# Designing a minibinder against a Hyphomicrobiales tail assembly chaperone

The target is a tail assembly chaperone from Hyphomicrobiales.

Target sequence: MLRLAPSSEPYWLDLLPGVRVRVRPVTVAMMLAAREAVSKVIRGEDRDDLDLRTNIALVGELARRAIIEWEGVGDADGVPVPATPETIDLLMTVWAAFDEFDSRYVIPALKRDAEKNASSSSPPGTSAGETNTAPPAA

Starting binder sequence: SKISELIRKAVEYAKNNNNPIEAKLYAREAYEIVKDDDDDDDEVFDLLADLFIYVRVIKVKNS

This is the structural model for those sequences.
């Protein structure tokens, strides 16, 4: 299936039972901010767990910029709280929410960005629609 | 710089062979050289950031 008109409308992602976030599609500005967040981790003096810490920085930066609103998130008393950078950071500390956001939002955004940057560098064949004359699972 | 050339070559090699594991190893090696050399070249850190991001999604060629 070939789709030439990318959506700009926000949409909902289910993260946990009873928890969903409304996100905007990724933009170039968001990707630049995420790259800067990763660069800051790399520049830091801590050399341990670099893969993990760069992933956390990448996912967190995109989450803060992508999430517009949510449902099913409240304070300690169960009172709904709004999505703000601070409460989004708290949501991302919940492992299952982080992992689901990463796999459903971040990874696809990175794949789209990599395809733009790698338009001439798919070495063993073409990737222009090619990966999917075959079934996606394969 | 010579370090930035090394990083570019490592990325190019991994992409040409569709081998994200080798790209990760070269990225780790380049990172260690940069940190040991105390080089603050912004271009090098930008290349490293790109490499760590793209390693997550570098496609093994495959159809």
């Amino acid at each position: 299936m070939l789709r030439l008109a990318p959506s700009s409308e926000p949409y909902w992602l289910d993260l946990l039972p009873g928890v969903r976030v409304r996100v905007r599609p990724v933009t170039v500005a968001m990707m630049l901010a995420a790259r800067e967040a990763v660069s800051k981790v790399i520049r830091g003096e801590d050399r341990d767990d670099l893969d993990l810490r760069t992933n956390i920085a990448l996912v967190g930066e995109l989450a803060r910029r992508a999430i517009i609103e949510w449902e099913g998130v409240g304070d300690a008393d169960g009172v709904p709280v709004p999505a703000t950078p601070e409460t989004i950071d708290l949501l991302m500390t919940v492992w299952a929410a982080f992992d689901e956001f990463d796999s459903r939002y971040v990874i696809p955004a990175l794949k789209r960005d990599a395809e733009k940057n790698a338009s001439s560098s798919s070495p063993p064949g073409t990737s222009a629609g090619e990966t999917n004359t075959a079934p996606p699972a394969a | 710089s010579k370090i930035s050339e090394l990083i570019r070559k490592a990325v190019e090699y991994a992409k040409n062979n569709n081998n994200p594991i080798e790209a990760k190893l070269y990225a780790r090696e380049a990172y260690e050289i940069v940190k040991d050399d105390d080089d603050d070249d912004d271009e090098v850190f930008d290349l490293l950031a790109d490499l760590f991001i793209y390693v997550r999604v570098i496609k093994v060629k495959n159809s």

All structures here are computed, and every effect on binding is an estimate that no experiment has tested.

## 1. What does p.Lys15Arg + p.Ala27Lys + p.Phe45Tyr + p.Arg56Lys do to the starting binder?

Predicted binding is stronger, and this mutant becomes the parent, the design on which further changes are made and judged. Binder Ala27 has no steady partner, whereas Lys27 reaches from helix 2 to form a salt bridge with target Asp51. On helix 3, Lys56 keeps the arginine's links to target Asn55 and Asp102 and also meets Ile107, while binder Tyr45 covers target Ile42 and Arg43 as the phenylalanine does. Arg15, on helix 1, only grazes the target.

The binder also shifts, gaining a salt bridge from its Asp40 to target Arg43 and a contact from its Val60 to target Ile107, while its Tyr54 leaves target Ala114. The added charge pairs plausibly help, but no single change can take the credit.

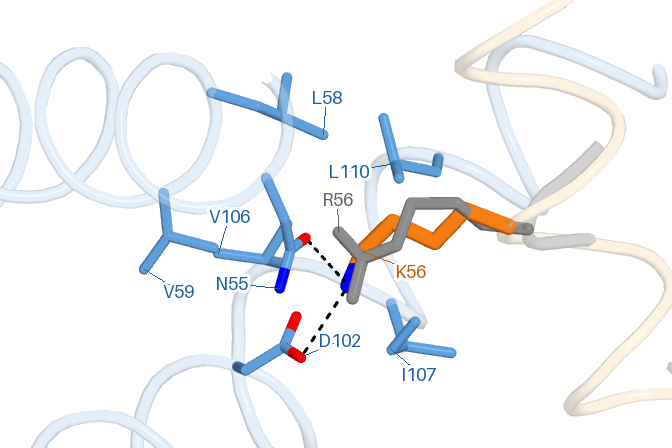
The p.Arg56Lys change, with the old side chain in gray, the new one in orange, and target residues including Asn55, Leu58, Asp102 and Leu110 in blue. Each close-up shows one of several predicted models, with close polar atoms joined by dashes; the text counts only contacts that most of the models share.

## 2. How does p.Arg15Met + p.Tyr31Arg + p.Asp42Gly + p.Val60Leu fare?

It ranks far worse, and the parent stays. The mutant cannot be placed reliably on the target, so its contacts are unknown. In the parent, Tyr31 lies against target Ile42, Arg47 and Leu50, and binder Asp42 pairs with target Arg43. Putting a positive charge near one target arginine while removing an acidic partner from the other could account for the loss.

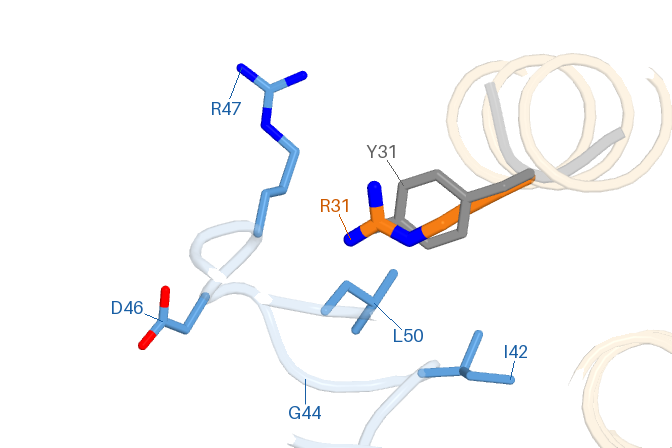
The p.Tyr31Arg change beside target Ile42, Arg47 and Leu50.

## 3. What is the effect of p.Ile53Tyr?

Predicted affinity is much lower, so the change is dropped. Binder Ile53, on helix 3, fits among target Arg35, Val38, Leu58 and Leu110. Tyrosine retains only Leu110, and the binder moves. A likely reading is that the large, rigid ring does not fit the space that holds isoleucine.

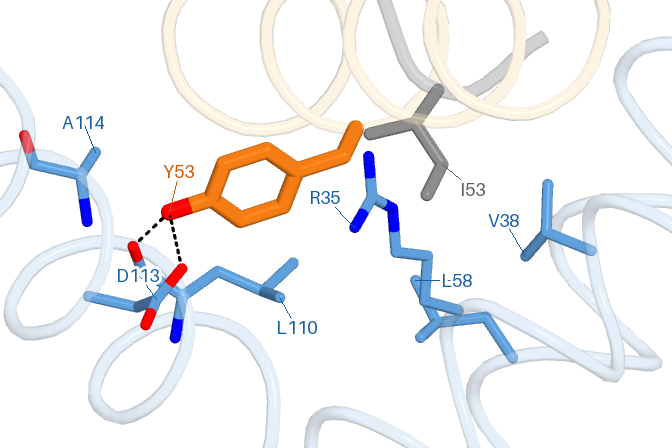
The p.Ile53Tyr change among target Arg35, Val38, Leu58 and Leu110.

## 4. What happens with p.Ala14Val + p.Asp46Gly?

The pair is predicted to stabilize the complex, and both changes enter the parent. Binder Asp46, on helix 3, touches target Arg35 but also sits near the like-charged Glu36. Glycine removes that charge, and its backbone forms a hydrogen bond with target Arg35. Binder position 14, on helix 1, has no steady target contact either way. Relief of repulsion is therefore the more likely explanation, although the two changes are not tested apart.

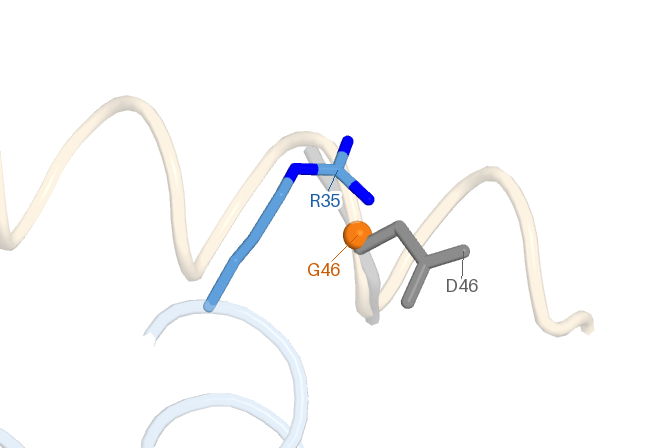
The p.Asp46Gly change next to target Arg35, with the old binder laid onto the new pose.

## 5. How does p.Tyr45Gln compare with the parent?

It ranks worse and is not kept. Binder Tyr45 rests against both Ile42 and Arg43 of the target, while glutamine holds only Arg43 and the binder shifts. The smaller, polar side chain probably cannot replace the ring as a cover for the nonpolar isoleucine.

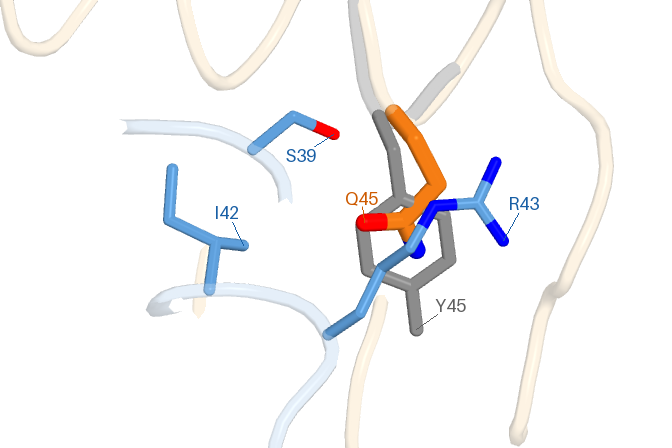
The p.Tyr45Gln change near target Ser39, Ile42 and Arg43, with the old binder overlaid on the new pose.

## 6. What does p.Glu5Gln do?

Predicted binding is essentially unchanged, and the parent keeps Glu5. Neither the acid nor the amide at this helix 1 position has a lasting contact with the target, which may be why the charge matters little.

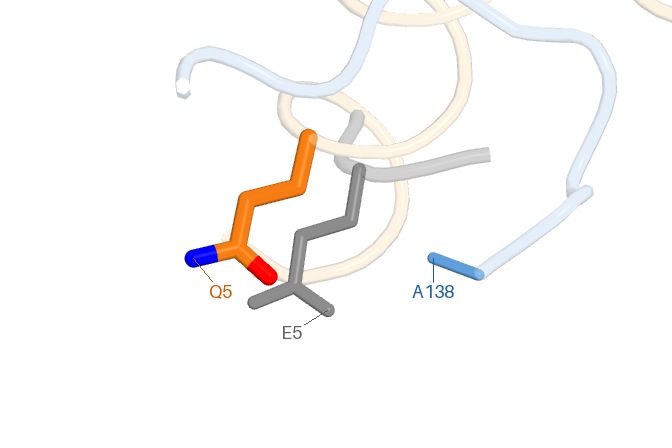
The p.Glu5Gln change with target Ala138.

## 7. What comes of p.Glu12Ser + p.Tyr45Leu + p.Phe52Trp + p.Ile53Met?

The predicted effect is strongly negative, and none of the four is kept. On binder helix 3, Trp52 preserves the phenylalanine's contacts with target Ile42, Leu50 and Thr54 and adds hydrogen bonds to Asp51 and Thr54. However, binder Leu45 loses target Ile42, binder Met53 loses target Val38, and the binder's unchanged Lys35 gives up its hydrogen bonds to the target backbone. Binder position 12 stays out of contact. The new hydrogen bonds apparently fail to make up for a poorer fit around target Ile42.

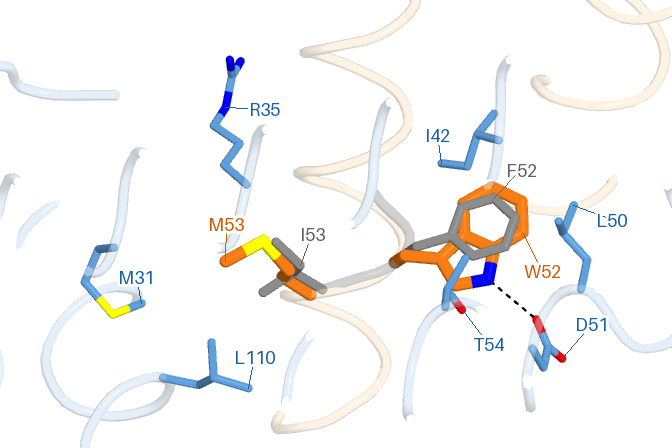
The p.Phe52Trp + p.Ile53Met changes among target Arg35, Ile42, Leu50, Asp51, Thr54 and Leu110.

## 8. How does p.Ile53Thr fare?

It ranks about level with the parent, which retains Ile53. Threonine keeps target Leu110 but loses Arg35, Val38 and Leu58. The binder shifts, and its Asp40 gains a backbone hydrogen bond with target Arg43. Tyrosine in mutant 3 loses the same contacts and ranks far worse, which suggests that excess bulk costs more here than lost contact does.

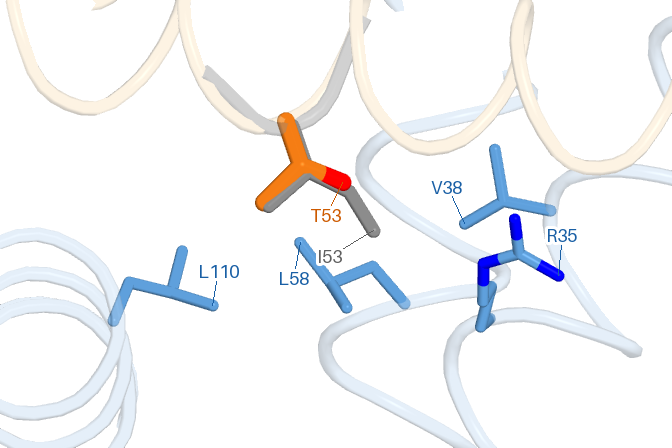
The p.Ile53Thr change among target Arg35, Val38, Leu58 and Leu110.

## 9. What is the effect of p.Asn62Asp?

The predicted effect is neutral, and the change is left out. Binder position 62 lies at the end of helix 3, where neither asparagine nor the negatively charged aspartate finds a regular partner on the target.

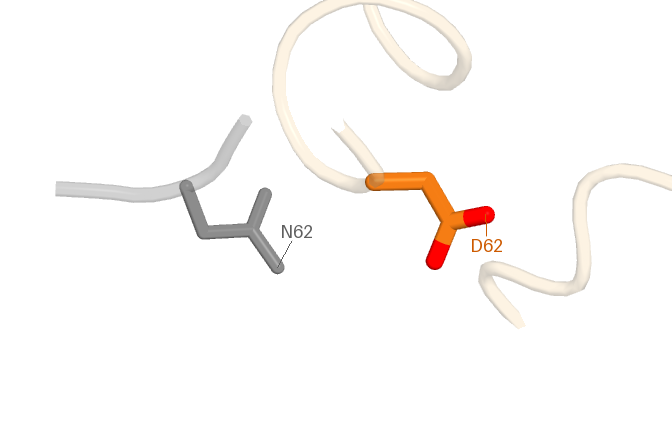
The p.Asn62Asp change, with the old binder laid onto the new pose and no target residue close enough to draw.

## 10. What happens with p.Lys2Arg + p.Glu5Asp + p.Tyr31Gly + p.Tyr45Phe?

Predicted binding is far weaker, and the parent stands. No dependable bound arrangement emerges, so only the old contacts offer clues. Binder positions 2 and 5 lie outside the interface, and Phe45 restores the starting residue. The main suspect is binder Gly31, which removes the ring facing target Ile42, Arg47 and Leu50 and may also loosen helix 2.

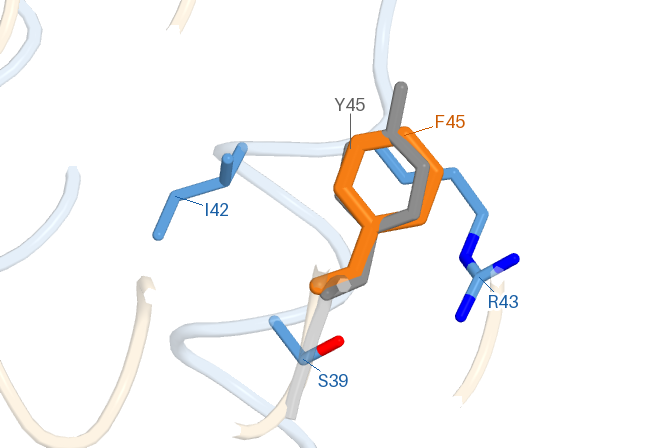
The p.Tyr45Phe change near target Ser39, Ile42 and Arg43.

## 11. How does p.Lys35Arg + p.Gly46Asp compare with the parent?

This pair is predicted to destabilize the complex and is discarded. Binder Lys35, on helix 2, forms hydrogen bonds with the backbone of target Ile42, Arg43 and Gly44. Arginine loses the bond to Arg43 and brings its charge close to target Arg47. Binder Asp46 again sits near target Glu36 and lacks glycine's backbone bond to target Arg35. Either clash of like charges could contribute.

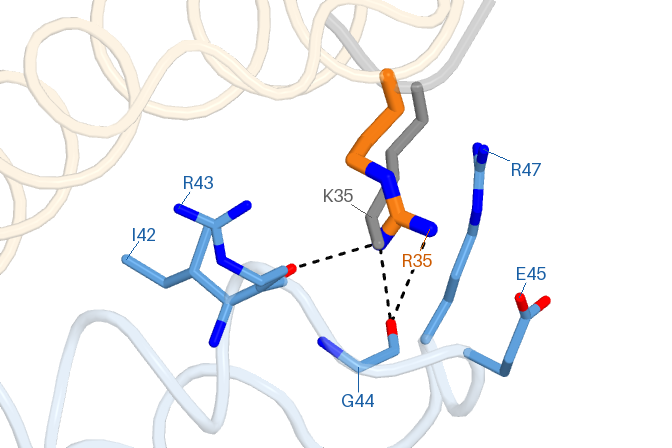
The p.Lys35Arg change beside target Ile42, Arg43, Gly44 and Arg47.

## 12. What does p.Asp50Tyr do?

Predicted affinity is about the same, and the parent keeps Asp50. This helix 3 aspartate forms a salt bridge with target Arg35, whereas tyrosine leans against target Pro123 and Pro124. Binder Gly46 also loses its bond to target Arg35. The proline contacts may compensate, or the links to that arginine may be worth little.

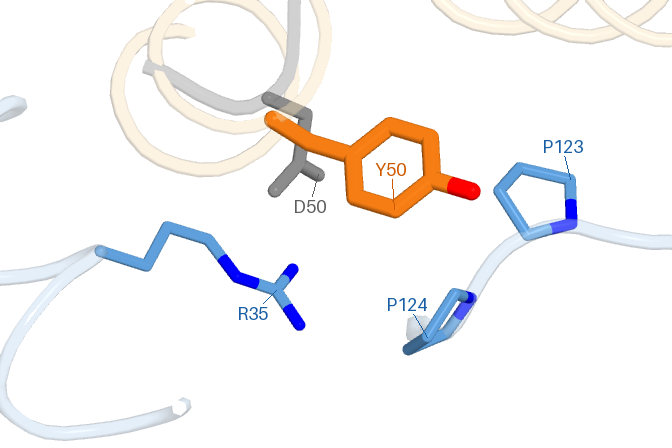
The p.Asp50Tyr change with target Arg35, Pro123 and Pro124.

## 13. What comes of p.Lys27Arg + p.Asp40Gly + p.Gly46Ala + p.Ile53Lys?

The mutant ranks worse and is set aside. Binder Arg27 still pairs with target Asp51, but Gly40, in a binder loop, forfeits the salt bridge to target Arg43. Binder Ala46 touches target Arg35 without glycine's hydrogen bond. Binder Lys53 keeps target Leu58 and Leu110 and trades Arg35 and Val38 for a salt bridge with Asp113.

Elsewhere, binder Tyr54 gains a hydrogen bond to target Asn117, while binder Phe52 and Val60 lose target Leu50 and Lys111, respectively. The losses seem to outweigh the new polar links.

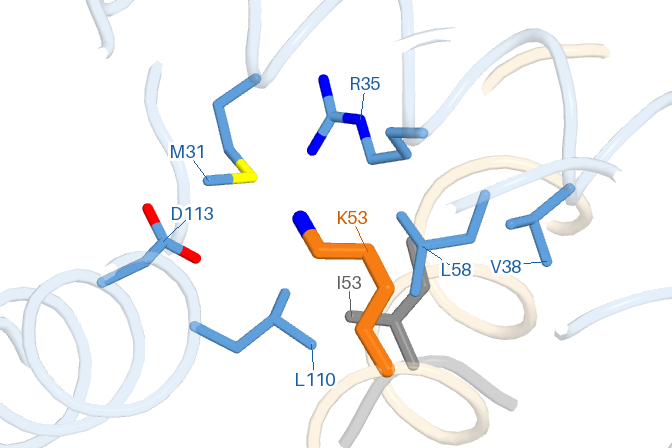
The p.Ile53Lys change among target Arg35, Val38, Leu58, Leu110 and Asp113.

## 14. How does p.Glu12Asp fare?

The ranking hardly moves, so Glu12 remains in the parent. The change shortens a helix 1 side chain while preserving its charge, and neither version engages the target steadily.

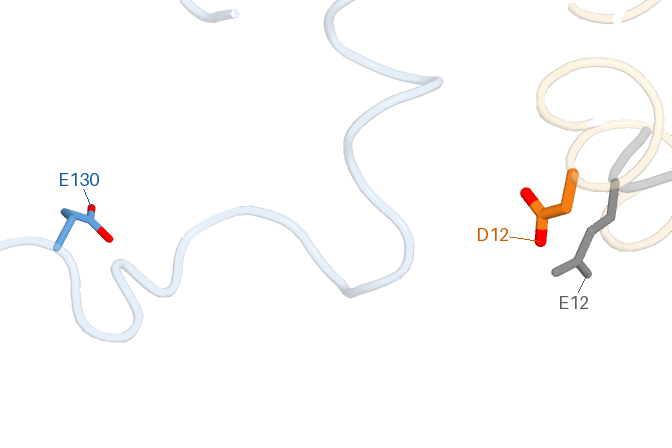
The p.Glu12Asp change with target Glu130.

## 15. What happens with p.Lys27Glu + p.Tyr31Trp + p.Lys35Glu + p.Phe52Val?

Predicted affinity is far lower, and the mutant is rejected. Binder Glu27 faces target Asp51 with a like charge, although binder Lys24 takes over the salt bridge. Binder Glu35 cannot donate lysine's hydrogen bonds to the target backbone. Binder Trp31 keeps target Ile42 and Leu50 but loses Arg47, and the small Val52 of the binder reaches only target Val38.

Salt bridges from binder Glu32 and Asp40 to target Arg47 and Arg43 also disappear. Both charge matching and nonpolar fit appear to suffer, and their shares cannot be separated.

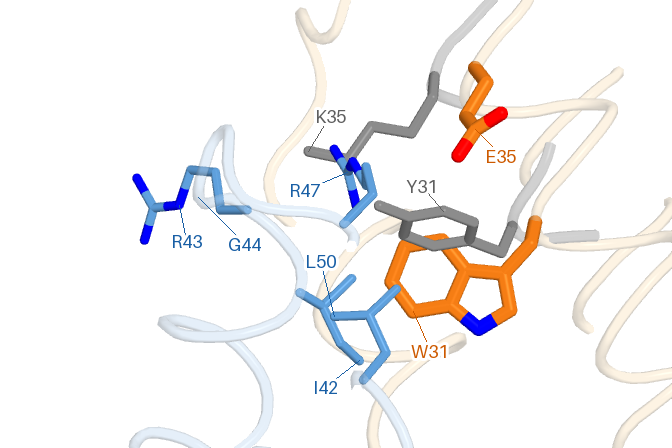
The p.Tyr31Trp + p.Lys35Glu changes near target Ile42, Arg43, Gly44, Arg47 and Leu50.

## 16. What is the effect of p.Val57Leu?

Predicted affinity is higher, and Leu57 joins the parent. On binder helix 3, valine and leucine both contact target Leu110 and Lys111. Binder Ile53 loses target Arg35 and binder Val60 loses target Lys111, so the contacts alone do not explain the gain. Leucine may fill the same patch more snugly, or its greater preference for helices may steady the binder.

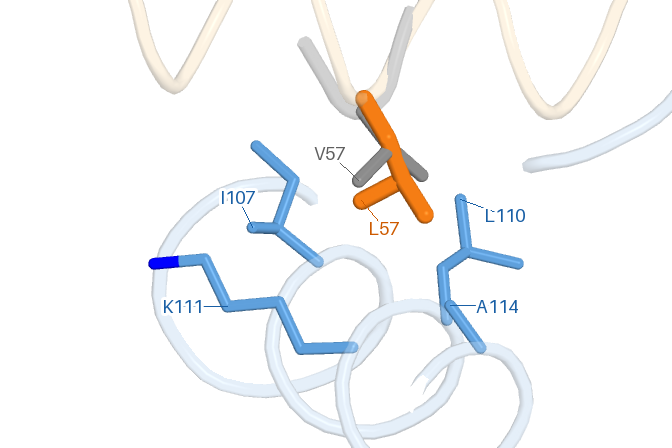
The p.Val57Leu change beside target Ile107, Leu110, Lys111 and Ala114.

## 17. How does p.Leu6His + p.Arg15Met + p.Asp50Ala + p.Phe52Tyr fare?

The predicted effect is negative, leaving the parent in place. Binder Ala50 gives up the salt bridge with target Arg35, but mutant 12 loses that bridge at little net cost. Binder Tyr52 keeps the phenylalanine's partners, binder Met15 gains target Pro123 and Pro124, and binder Ile53 regains target Arg35. The contacts give no clear cause. The new hydroxyl may suit its largely nonpolar surroundings poorly, or His6, which has no steady target contact, may disturb the binder's own fold.

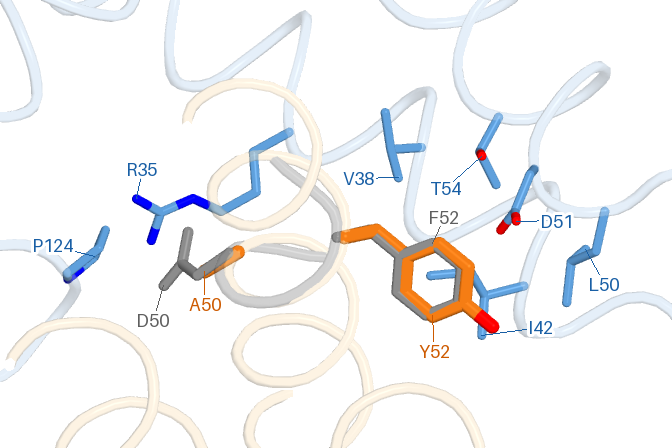
The p.Asp50Ala + p.Phe52Tyr changes among target Arg35, Ile42, Leu50, Thr54 and Pro124.

## 18. What does p.Glu22Arg do?

Predicted binding stays much the same, and the change is not adopted. Neither charge at this helix 2 position makes a stable target contact. The binder shifts so that its Arg15 meets target Ala118 and its Lys56 no longer rests against target Asn55, with no evident net effect.

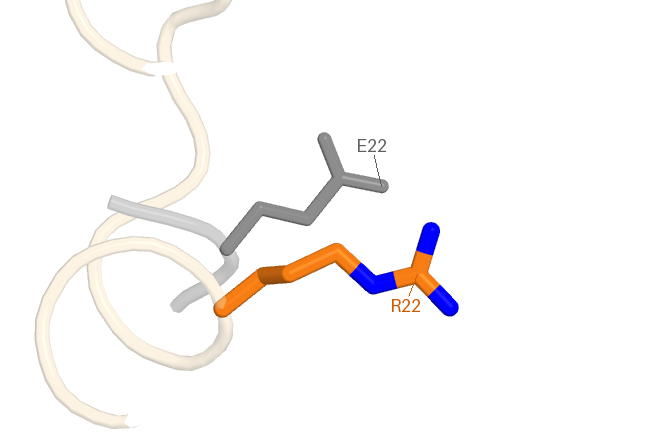
The p.Glu22Arg change, with no target residue near enough to draw.

## 19. How does p.Ile7Leu compare with the parent?

The two rank about equally, so binder Ile7 stays. The change exchanges similar nonpolar side chains on helix 1, neither in steady contact with the target. Binder Ala49 loses touch with target Arg35 at no apparent cost.

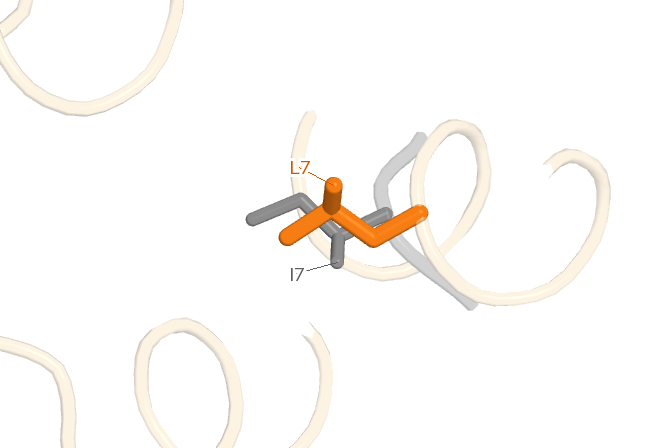
The p.Ile7Leu change, with no target residue close enough to show.

## The final design

The best design is mutant 16, which ranks far better than the start and has a confidently predicted interface. It carries p.Ala14Val + p.Lys15Arg + p.Ala27Lys + p.Phe45Tyr + p.Asp46Gly + p.Arg56Lys + p.Val57Leu, accumulated from mutants 1, 4 and 16.

Final binder sequence: SKISELIRKAVEYVRNNNNPIEAKLYKREAYEIVKDDDDDDDEVYGLLADLFIYVKLIKVKNS

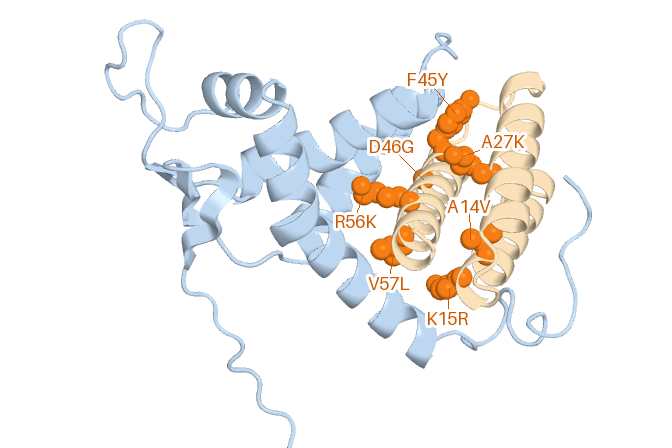
The whole final complex, with the target in pale blue, the binder in pale orange and the side chains that differ from the start as orange spheres.

## What this target wants from a binder

The predictions favor a nonpolar center built from binder helices 2 and 3. Binder Tyr31, Tyr45, Leu48 and Phe52 surround target Ile42. Tyrosine outranks glutamine at position 45 in a direct comparison, while the case for Tyr31 and Phe52 rests on combined changes. Against target Leu110, the models favor leucine over valine at binder position 57 and a compact side chain, isoleucine or threonine, at 53.

Around that center, the better-ranked designs match the target's charges. Binder Lys27 and Lys56 pair with target Asp51 and Asp102, binder Glu32 with target Arg47, and binder Asp40 and Asp42 with target Arg43. These designs also keep Lys35 to bond with the target backbone, and the best has Gly46, which puts no charge near target Glu36. Binder position 50 accepts tyrosine as well as aspartate, and the single changes at 5, 7, 12, 22 and 62 make little predicted difference.

The predictions argue most directly against a bulky ring at binder position 53 and glutamine at 45. Less directly, they argue against removing the ring at 31 or 52, placing acids at 27, 35 or 46, and giving up nonpolar fit in exchange for extra polar bonds.